Designing a nanobody against a DUF6271 family protein

The target is a DUF6271 family protein from Vibrio lentus, possibly a single domain of it: MRNVCLSLPTNRECKEAIKLLAYEAEYANRKFDINIKLLILDTSPKLVAQDNQSVLQSLKNDLSIEIIYLNEKEQDKLISDIIKNSGVEKPEKATYLMSPKGVSYGACTNRAFLISSAMGCDILLRAGFHFE

The starting nanobody, numbered sequentially rather than by an antibody scheme: QVQLVESGGGLVQAGGSLRLSCAASGRTFSFYSMGWFRQAPGKERDIVAAISGIIGDIYYADSVKGRFTISRDNAKNTVYLQMNSLKPEDTAVYYCNADTLFSTFNGFGGSWGQGTQVTVSS

The predicted pose of the binder on its target:
Amino acid sequence: MRNVCLSLPTNRECKEAIKLLAYEAEYANRKFDINIKLLILDTSPKLVAQDNQSVLQSLKNDLSIEIIYLNEKEQDKLISDIIKNSGVEKPEKATYLMSPKGVSYGACTNRAFLISSAMGCDILLRAGFHFE
Amino acid sequence: QVQLVESGGGLVQAGGSLRLSCAASGRTFSFYSMGWFRQAPGKERDIVAAISGIIGDIYYADSVKGRFTISRDNAKNTVYLQMNSLKPEDTAVYYCNADTLFSTFNGFGGSWGQGTQVTVSS
Repeated sequence: MRNVCLSLPTNRECKEAIKLLAYEAEYANRKFDINIKLLILDTSPKLVAQDNQSVLQSLKNDLSIEIIYLNEKEQDKLISDIIKNSGVEKPEKATYLMSPKGVSYGACTNRAFLISSAMGCDILLRAGFHFE
Repeated sequence: QVQLVESGGGLVQAGGSLRLSCAASGRTFSFYSMGWFRQAPGKERDIVAAISGIIGDIYYADSVKGRFTISRDNAKNTVYLQMNSLKPEDTAVYYCNADTLFSTFNGFGGSWGQGTQVTVSS
């Protein structure tokens, strides 16, 4: 059975999107017997990130899927540890390139790929939400 | 969800030591914040100690500081609670908890183990 990681990178308030994605992943998991993990990569400011995370706390007892939420500090630490353990020649420079200051769409995609691989996921799906 | 199995409980005289273990399943163990809780008869379940997954921050309840040590071994998917200088008031069922949403020590939900009894005689 394949392990599917469904990722949502965000840098802003997105409680409704998180809720919808979580229920869609739960539905797919039950109806199609797919092992889905939800990965939320949040680089929002601290209070916004806490608010986003609060939706998952309210949902976790209703859902059977594994949900992993990482704030920016956790992402930075995890990426740094992965790079330092990789044996790359210039780990500080690699860490900086993978963890640029502020929000970068490209860096968020690279983080999702690296973290999902560390989770043991075979397939990475990235959620596409349009906020207007 | 992660499955948790506690072990290491038992009967010990006051002043003695025990080491609790909590073995976890799954490849995402390193992302989980892990905590030890205890519940004495007729009382609510109280936090004893916790260690965050990614950051590695550690918390101890005031009643156990200096006597208990929490640690984790991500290679073995195991969290430990070393309990020294045990007192009769430490008697309780000890529970392991894992939560990927616990990025601070604000509270726990998620997965619980079955519990292991610790009894400290005077």

All structures and binding effects described here are computed predictions, and none has been measured in an experiment.

1. What happens when the binder takes F to K at position 31? This CDR1 phenylalanine rests against the target's I68, L70, L78, I115 and M119. The substitution is predicted to be harmful, so the starting design remains the incumbent. The variant cannot be placed reliably on the target, probably because a charged amine is a poor replacement for a ring among nonpolar side chains.

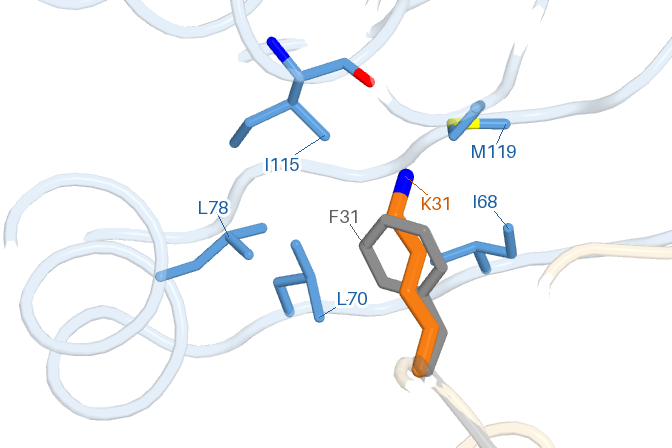
F to K at position 31, laid onto the earlier design's pose near target I68, L70, L78, I115 and M119, with the old side chain gray, the new one orange and target residues blue. Each close-up shows one of several predicted models, with close polar atoms joined by dashes; the discussion ignores those that don't recur across predictions.

2. How does D to N at position 99, in CDR3, fare? The aspartate forms a salt bridge with the target's K60. The calculation disfavors this variant, and its position on the target becomes uncertain. Asparagine has nearly the same shape but no charge, which suggests that the attraction to K60 helps hold the starting design in place.

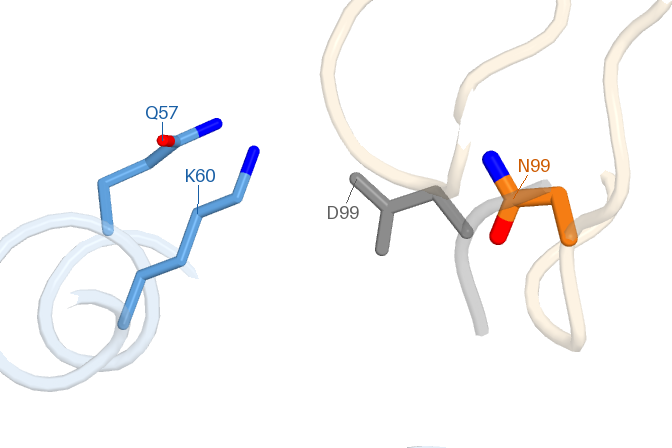
D to N at position 99, with target Q57 and K60.

3. What about F to E at position 31? The ring being replaced is again the one among target I68, L70, L78, I115 and M119. The modelled interface deteriorates, and no dependable binding arrangement emerges. With both charges disfavored here, the likely lesson is that this patch needs a nonpolar partner.

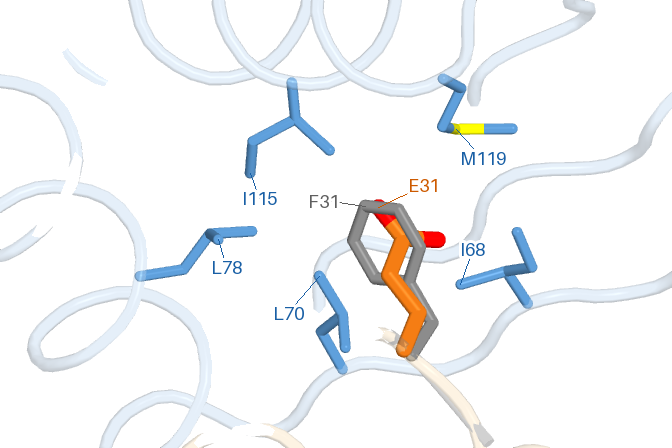
F to E at position 31, laid onto the earlier design's pose near target I68, L70, L78, I115 and M119.

4. Does S to N at position 103 make a difference? This CDR3 serine only grazes the target's Q53, N71 and E74. The change is predicted to be harmful, leaving the variant without a trustworthy placement. Such faint contacts do not explain the result.

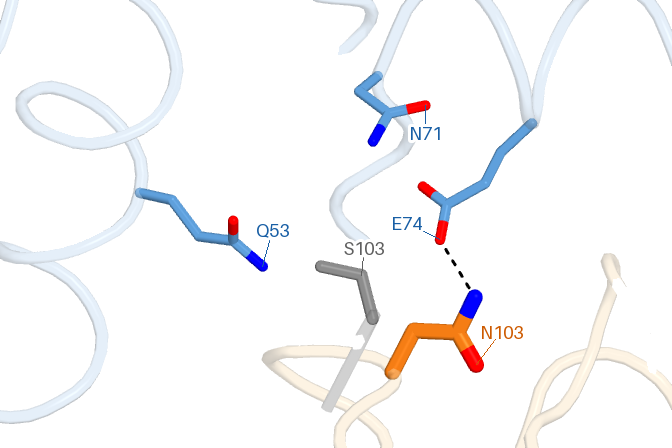
S to N at position 103, with target Q53, N71 and E74.

5. What follows from Y to W at position 32? The tyrosine, in CDR1, makes a hydrogen bond to the target's E66. This variant is disfavored by the calculation, which cannot settle on how it would bind. Tryptophan is aromatic too, but it is bulkier and carries its hydrogen-bond donor in a different place, so it may be unable to meet E66 as tyrosine does.

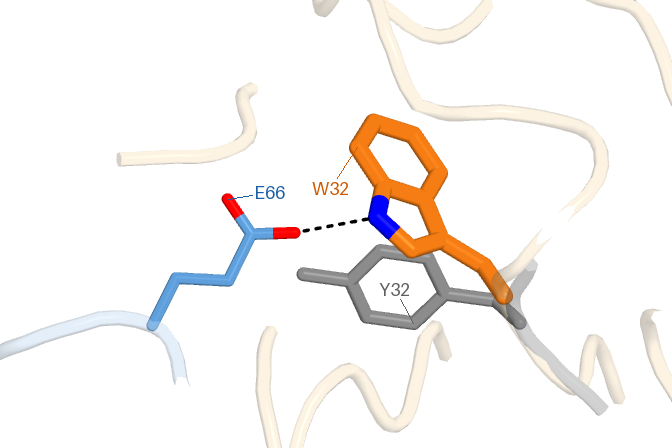
Y to W at position 32, with target E66.

6. What is the effect of F to G at position 102? This CDR3 phenylalanine just brushes the target's Q57. The modelled interface improves, and the variant becomes the incumbent. The glycine has only light contact with target Q53, Y69 and E74, so new packing is an unlikely cause. Shedding a little-used ring and freeing the backbone may let the loop settle more comfortably.

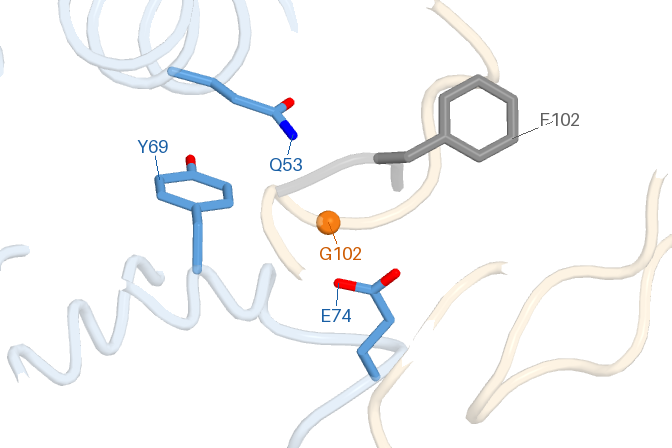
F to G at position 102, with the old binder laid onto the new pose near target Q53, Y69 and E74.

7. How much does T to S at position 100 matter? The CDR3 threonine hydrogen-bonds to the backbone of target I67, lies against I68, and shares a backbone-to-backbone hydrogen bond with Y69. The calculation strongly favors the substitution, which joins G102 in the new incumbent. Serine keeps all the same contacts, so they do not account for the large gain. One possibility is that losing the methyl group eases the fit against this target strand while preserving the hydroxyl.

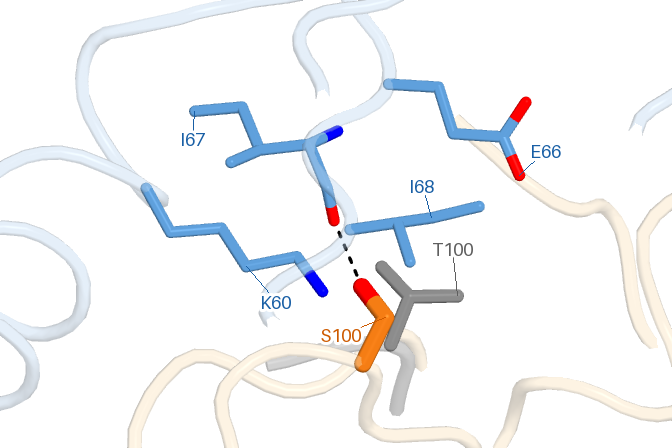
T to S at position 100, with target K60, E66, I67 and I68.

8. Where does Y to N at position 32 lead? In the incumbent, the tyrosine both hydrogen-bonds to target E66 and leans against it. The modelled interface deteriorates sharply, and the variant has no convincing position on the target. Asparagine can donate a hydrogen bond, but it is probably too short to do so here, and it has no ring to pack with.

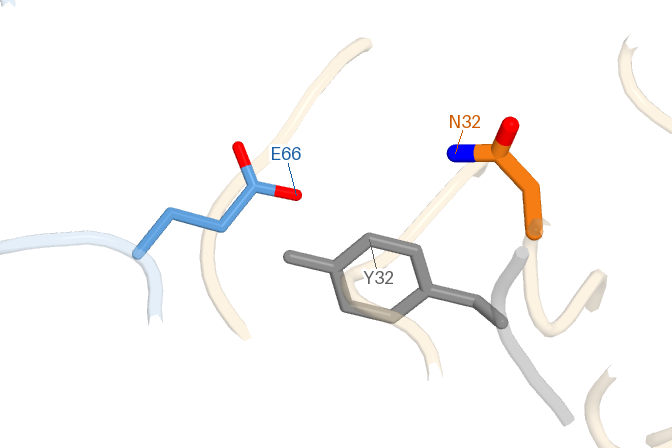
Y to N at position 32, with target E66.

9. What does S to R at position 30 do? This CDR1 serine has no consistent contact with the target. The substitution is predicted to be helpful and is carried forward alongside S100 and G102. The arginine reaches just far enough to skim target L78 and A118. Its length may add a little coverage while its charge stays in water, though contacts this light leave the reason uncertain.

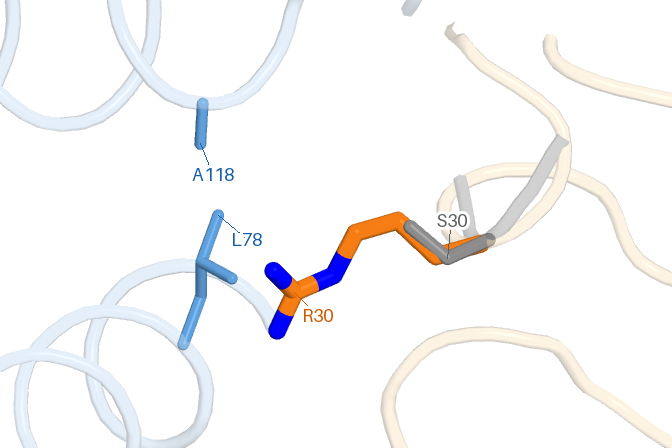
S to R at position 30, with target L78 and A118.

10. How does the design respond to I to M at position 55? The isoleucine, in CDR2, sits against K73, E74 and K77 on a target helix. The change is predicted to be harmless but no real gain, and the incumbent stays. Methionine meets the same residues. Either nonpolar side chain can presumably lie along the hydrocarbon stems of these charged residues without needing an exact fit.

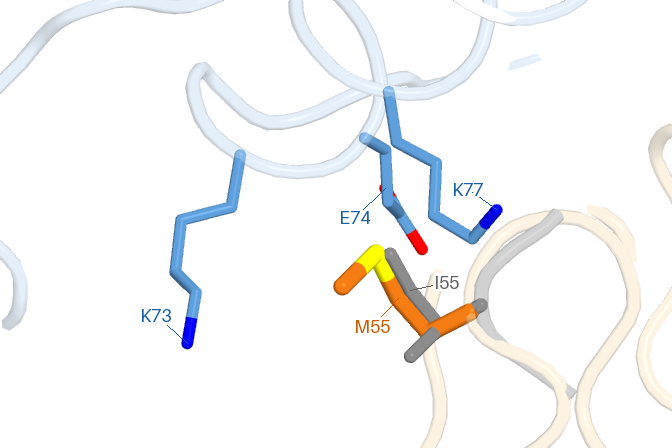
I to M at position 55, with target K73, E74 and K77.

11. What comes of R to A at position 27? This CDR1 arginine rests on the target's G120. The modelled interface is essentially unchanged, so the incumbent keeps its arginine. Alanine makes only glancing contact with target A118 and M119, which suggests that neither the long side chain nor its charge is essential.

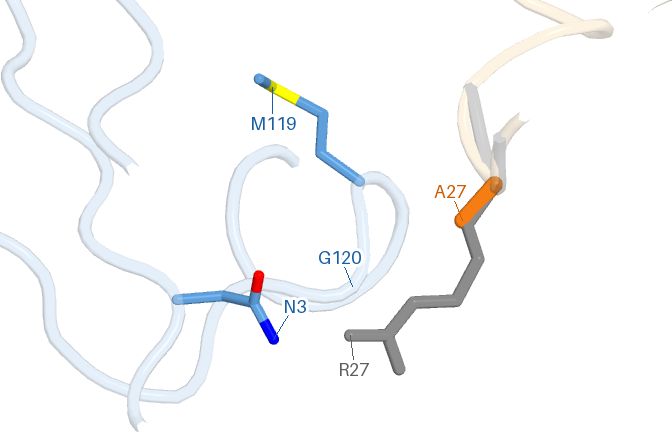
R to A at position 27, with target N3, M119 and G120.

12. And what of R to F at position 27? The starting point is the same arginine on target G120. This variant is disfavored by the calculation. The phenylalanine hardly reaches target E66, and although binder Y32 gains packing on I68, binder T28 loses its packing on K37 and E66, and binder Q1 loses its hydrogen bond to the backbone of I65. Since alanine is tolerated, the likely trouble is a rigid ring that disturbs its neighbors.

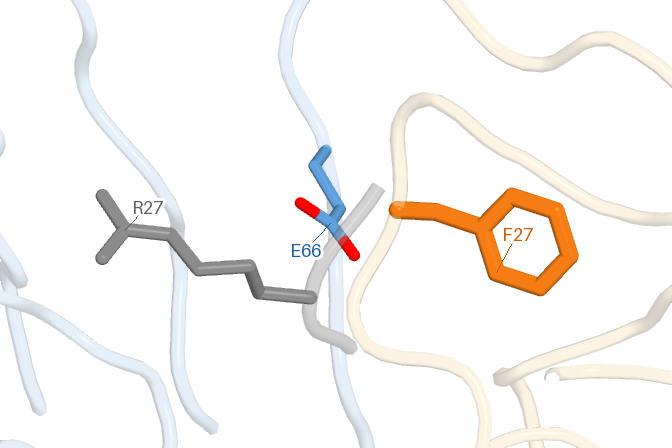
R to F at position 27, with the old binder laid onto the new pose near target E66.

13. How does T to L at position 28 turn out? The CDR1 threonine nestles against target K37, E66, I68 and M119 and hydrogen-bonds to E66. The substitution is predicted to be harmful. Leucine still packs against K37, E66 and M119, but the hydrogen bond and the I68 contact disappear, as does the bond from binder Q1 to the backbone of target I65. This partly polar spot seems to suit a compact side chain with a hydroxyl.

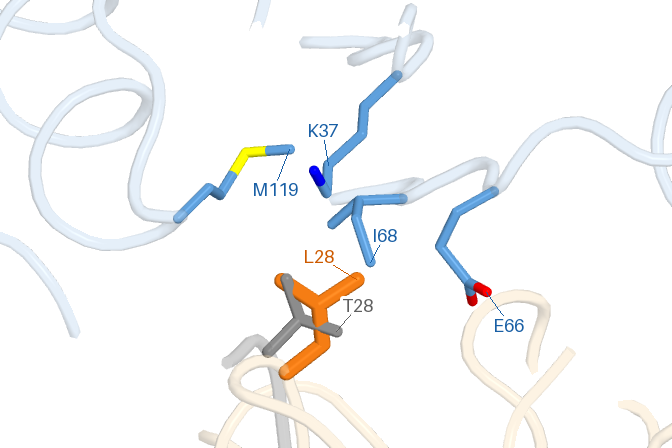
T to L at position 28, with target K37, E66, I68 and M119.

14. What happens with S to P at position 103? In the incumbent, this serine hydrogen-bonds to the target's Q57. The calculation rates the variant about level with the incumbent, which is retained. Proline gives up the bond and only brushes target Q53 and E74, so that bond appears to contribute little.

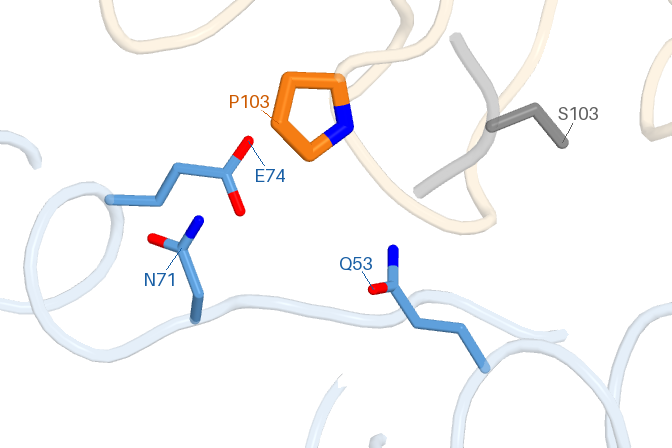
S to P at position 103, with the old binder laid onto the new pose near target Q53, N71 and E74.

15. What is the result of Y to A at position 32? The tyrosine supplies its hydrogen bond and its packing to target E66. The calculation strongly disfavors this variant. Alanine makes no lasting contact with the target, binder F31 loses its packing on L70, and binder S103 switches its hydrogen bond from Q57 to E74. Together with the tryptophan and asparagine results, this suggests that tyrosine's particular pairing of ring and hydroxyl helps position the wider interface.

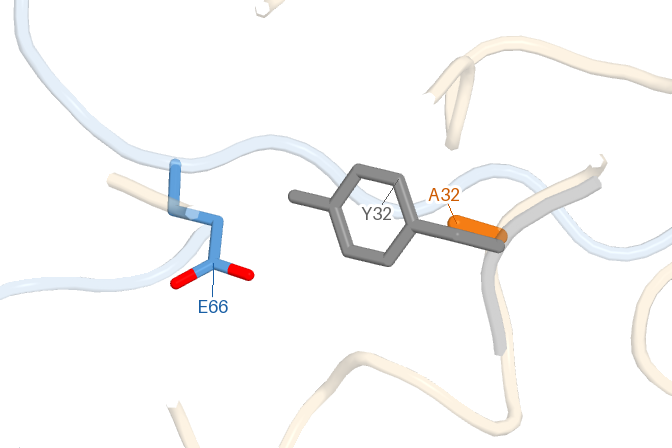
Y to A at position 32, with target E66.

16. How does R to F at position 30 compare? The incumbent's arginine lightly touches target L78 and A118. The modelled interface deteriorates, and the arginine stays. Phenylalanine does pack against L78, so closer contact alone is not enough. A flexible, water-compatible side chain may suit this edge better than a ring, but the contacts do not establish why.

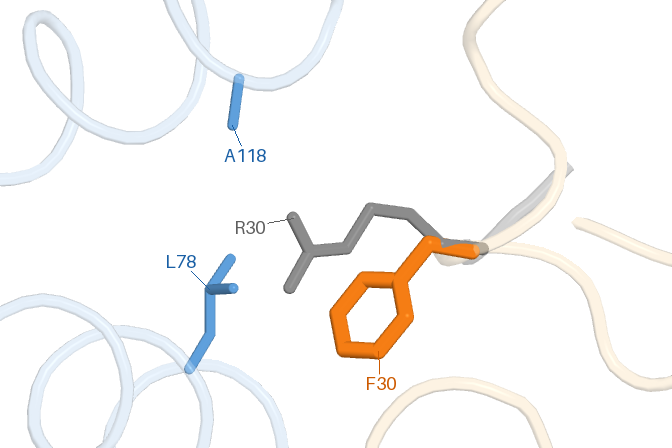
R to F at position 30, with target L78 and A118.

17. What does S to Y at position 103 bring? The serine's contact is its hydrogen bond to target Q57. The substitution is predicted to be harmless, with no advantage that would displace the incumbent. Tyrosine loses the bond and merely grazes target Q53. As with proline, this points to a tolerant position in the incumbent, while the penalty for asparagine in the starting design remains unexplained.

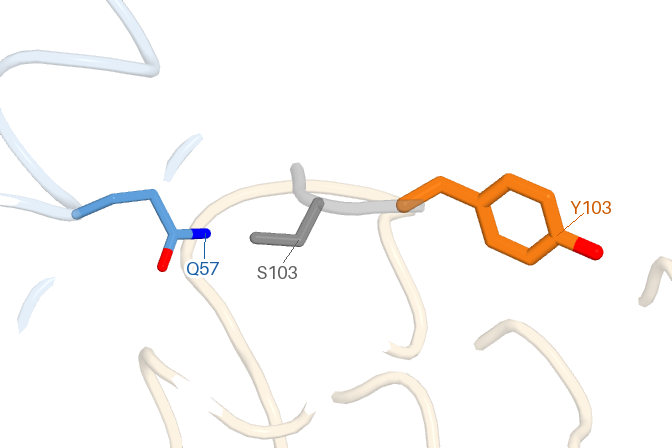
S to Y at position 103, with target Q57.

The best design overall carries S to R at position 30, T to S at position 100 and F to G at position 102. The calculation strongly favors it over the starting design and models its interface with confidence.

Its sequence is: QVQLVESGGGLVQAGGSLRLSCAASGRTFRFYSMGWFRQAPGKERDIVAAISGIIGDIYYADSVKGRFTISRDNAKNTVYLQMNSLKPEDTAVYYCNADSLGSTFNGFGGSWGQGTQVTVSS

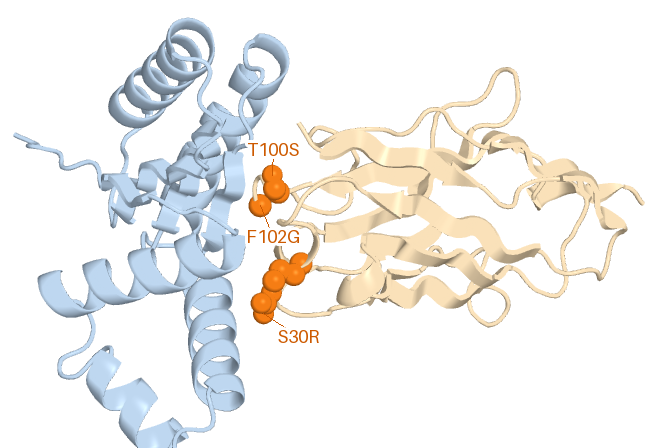
The whole final complex, with the target pale blue, the binder pale orange and the side chains that differ from the start as orange spheres.

What does this target want from a binder? In CDR1, the predictions favor a nonpolar side chain such as F31 on the patch formed by target I68, L70, L78, I115, A118 and M119, and they disfavor either charge there. They also favor binder T28 and Y32, whose hydroxyls can both reach target E66. Tyrosine is preferred over every replacement tried, larger or smaller. Nearby, arginine is the best residue tried at position 30, and phenylalanine is best avoided both there and at position 27.

In CDR3, the predictions favor small residues: S100 against the target strand from I67 to Y69, and G102, whose backbone hydrogen-bonds to target Q53 in the final model. Between them, binder L101, never varied, packs against target L56, Q57, K60 and I67. Keeping the acid at position 99 is favored on the evidence of the starting design, although in the final model it is binder Q1 that hydrogen-bonds to target K60, while also gripping the loop from L63 to I65.

In CDR2, binder I54 and I55 provide nonpolar cover for the target helix between K73 and L78, with methionine predicted to serve about as well at position 55. That position, alanine at 27, and proline or tyrosine at 103 offer room for variation without a predicted gain in binding.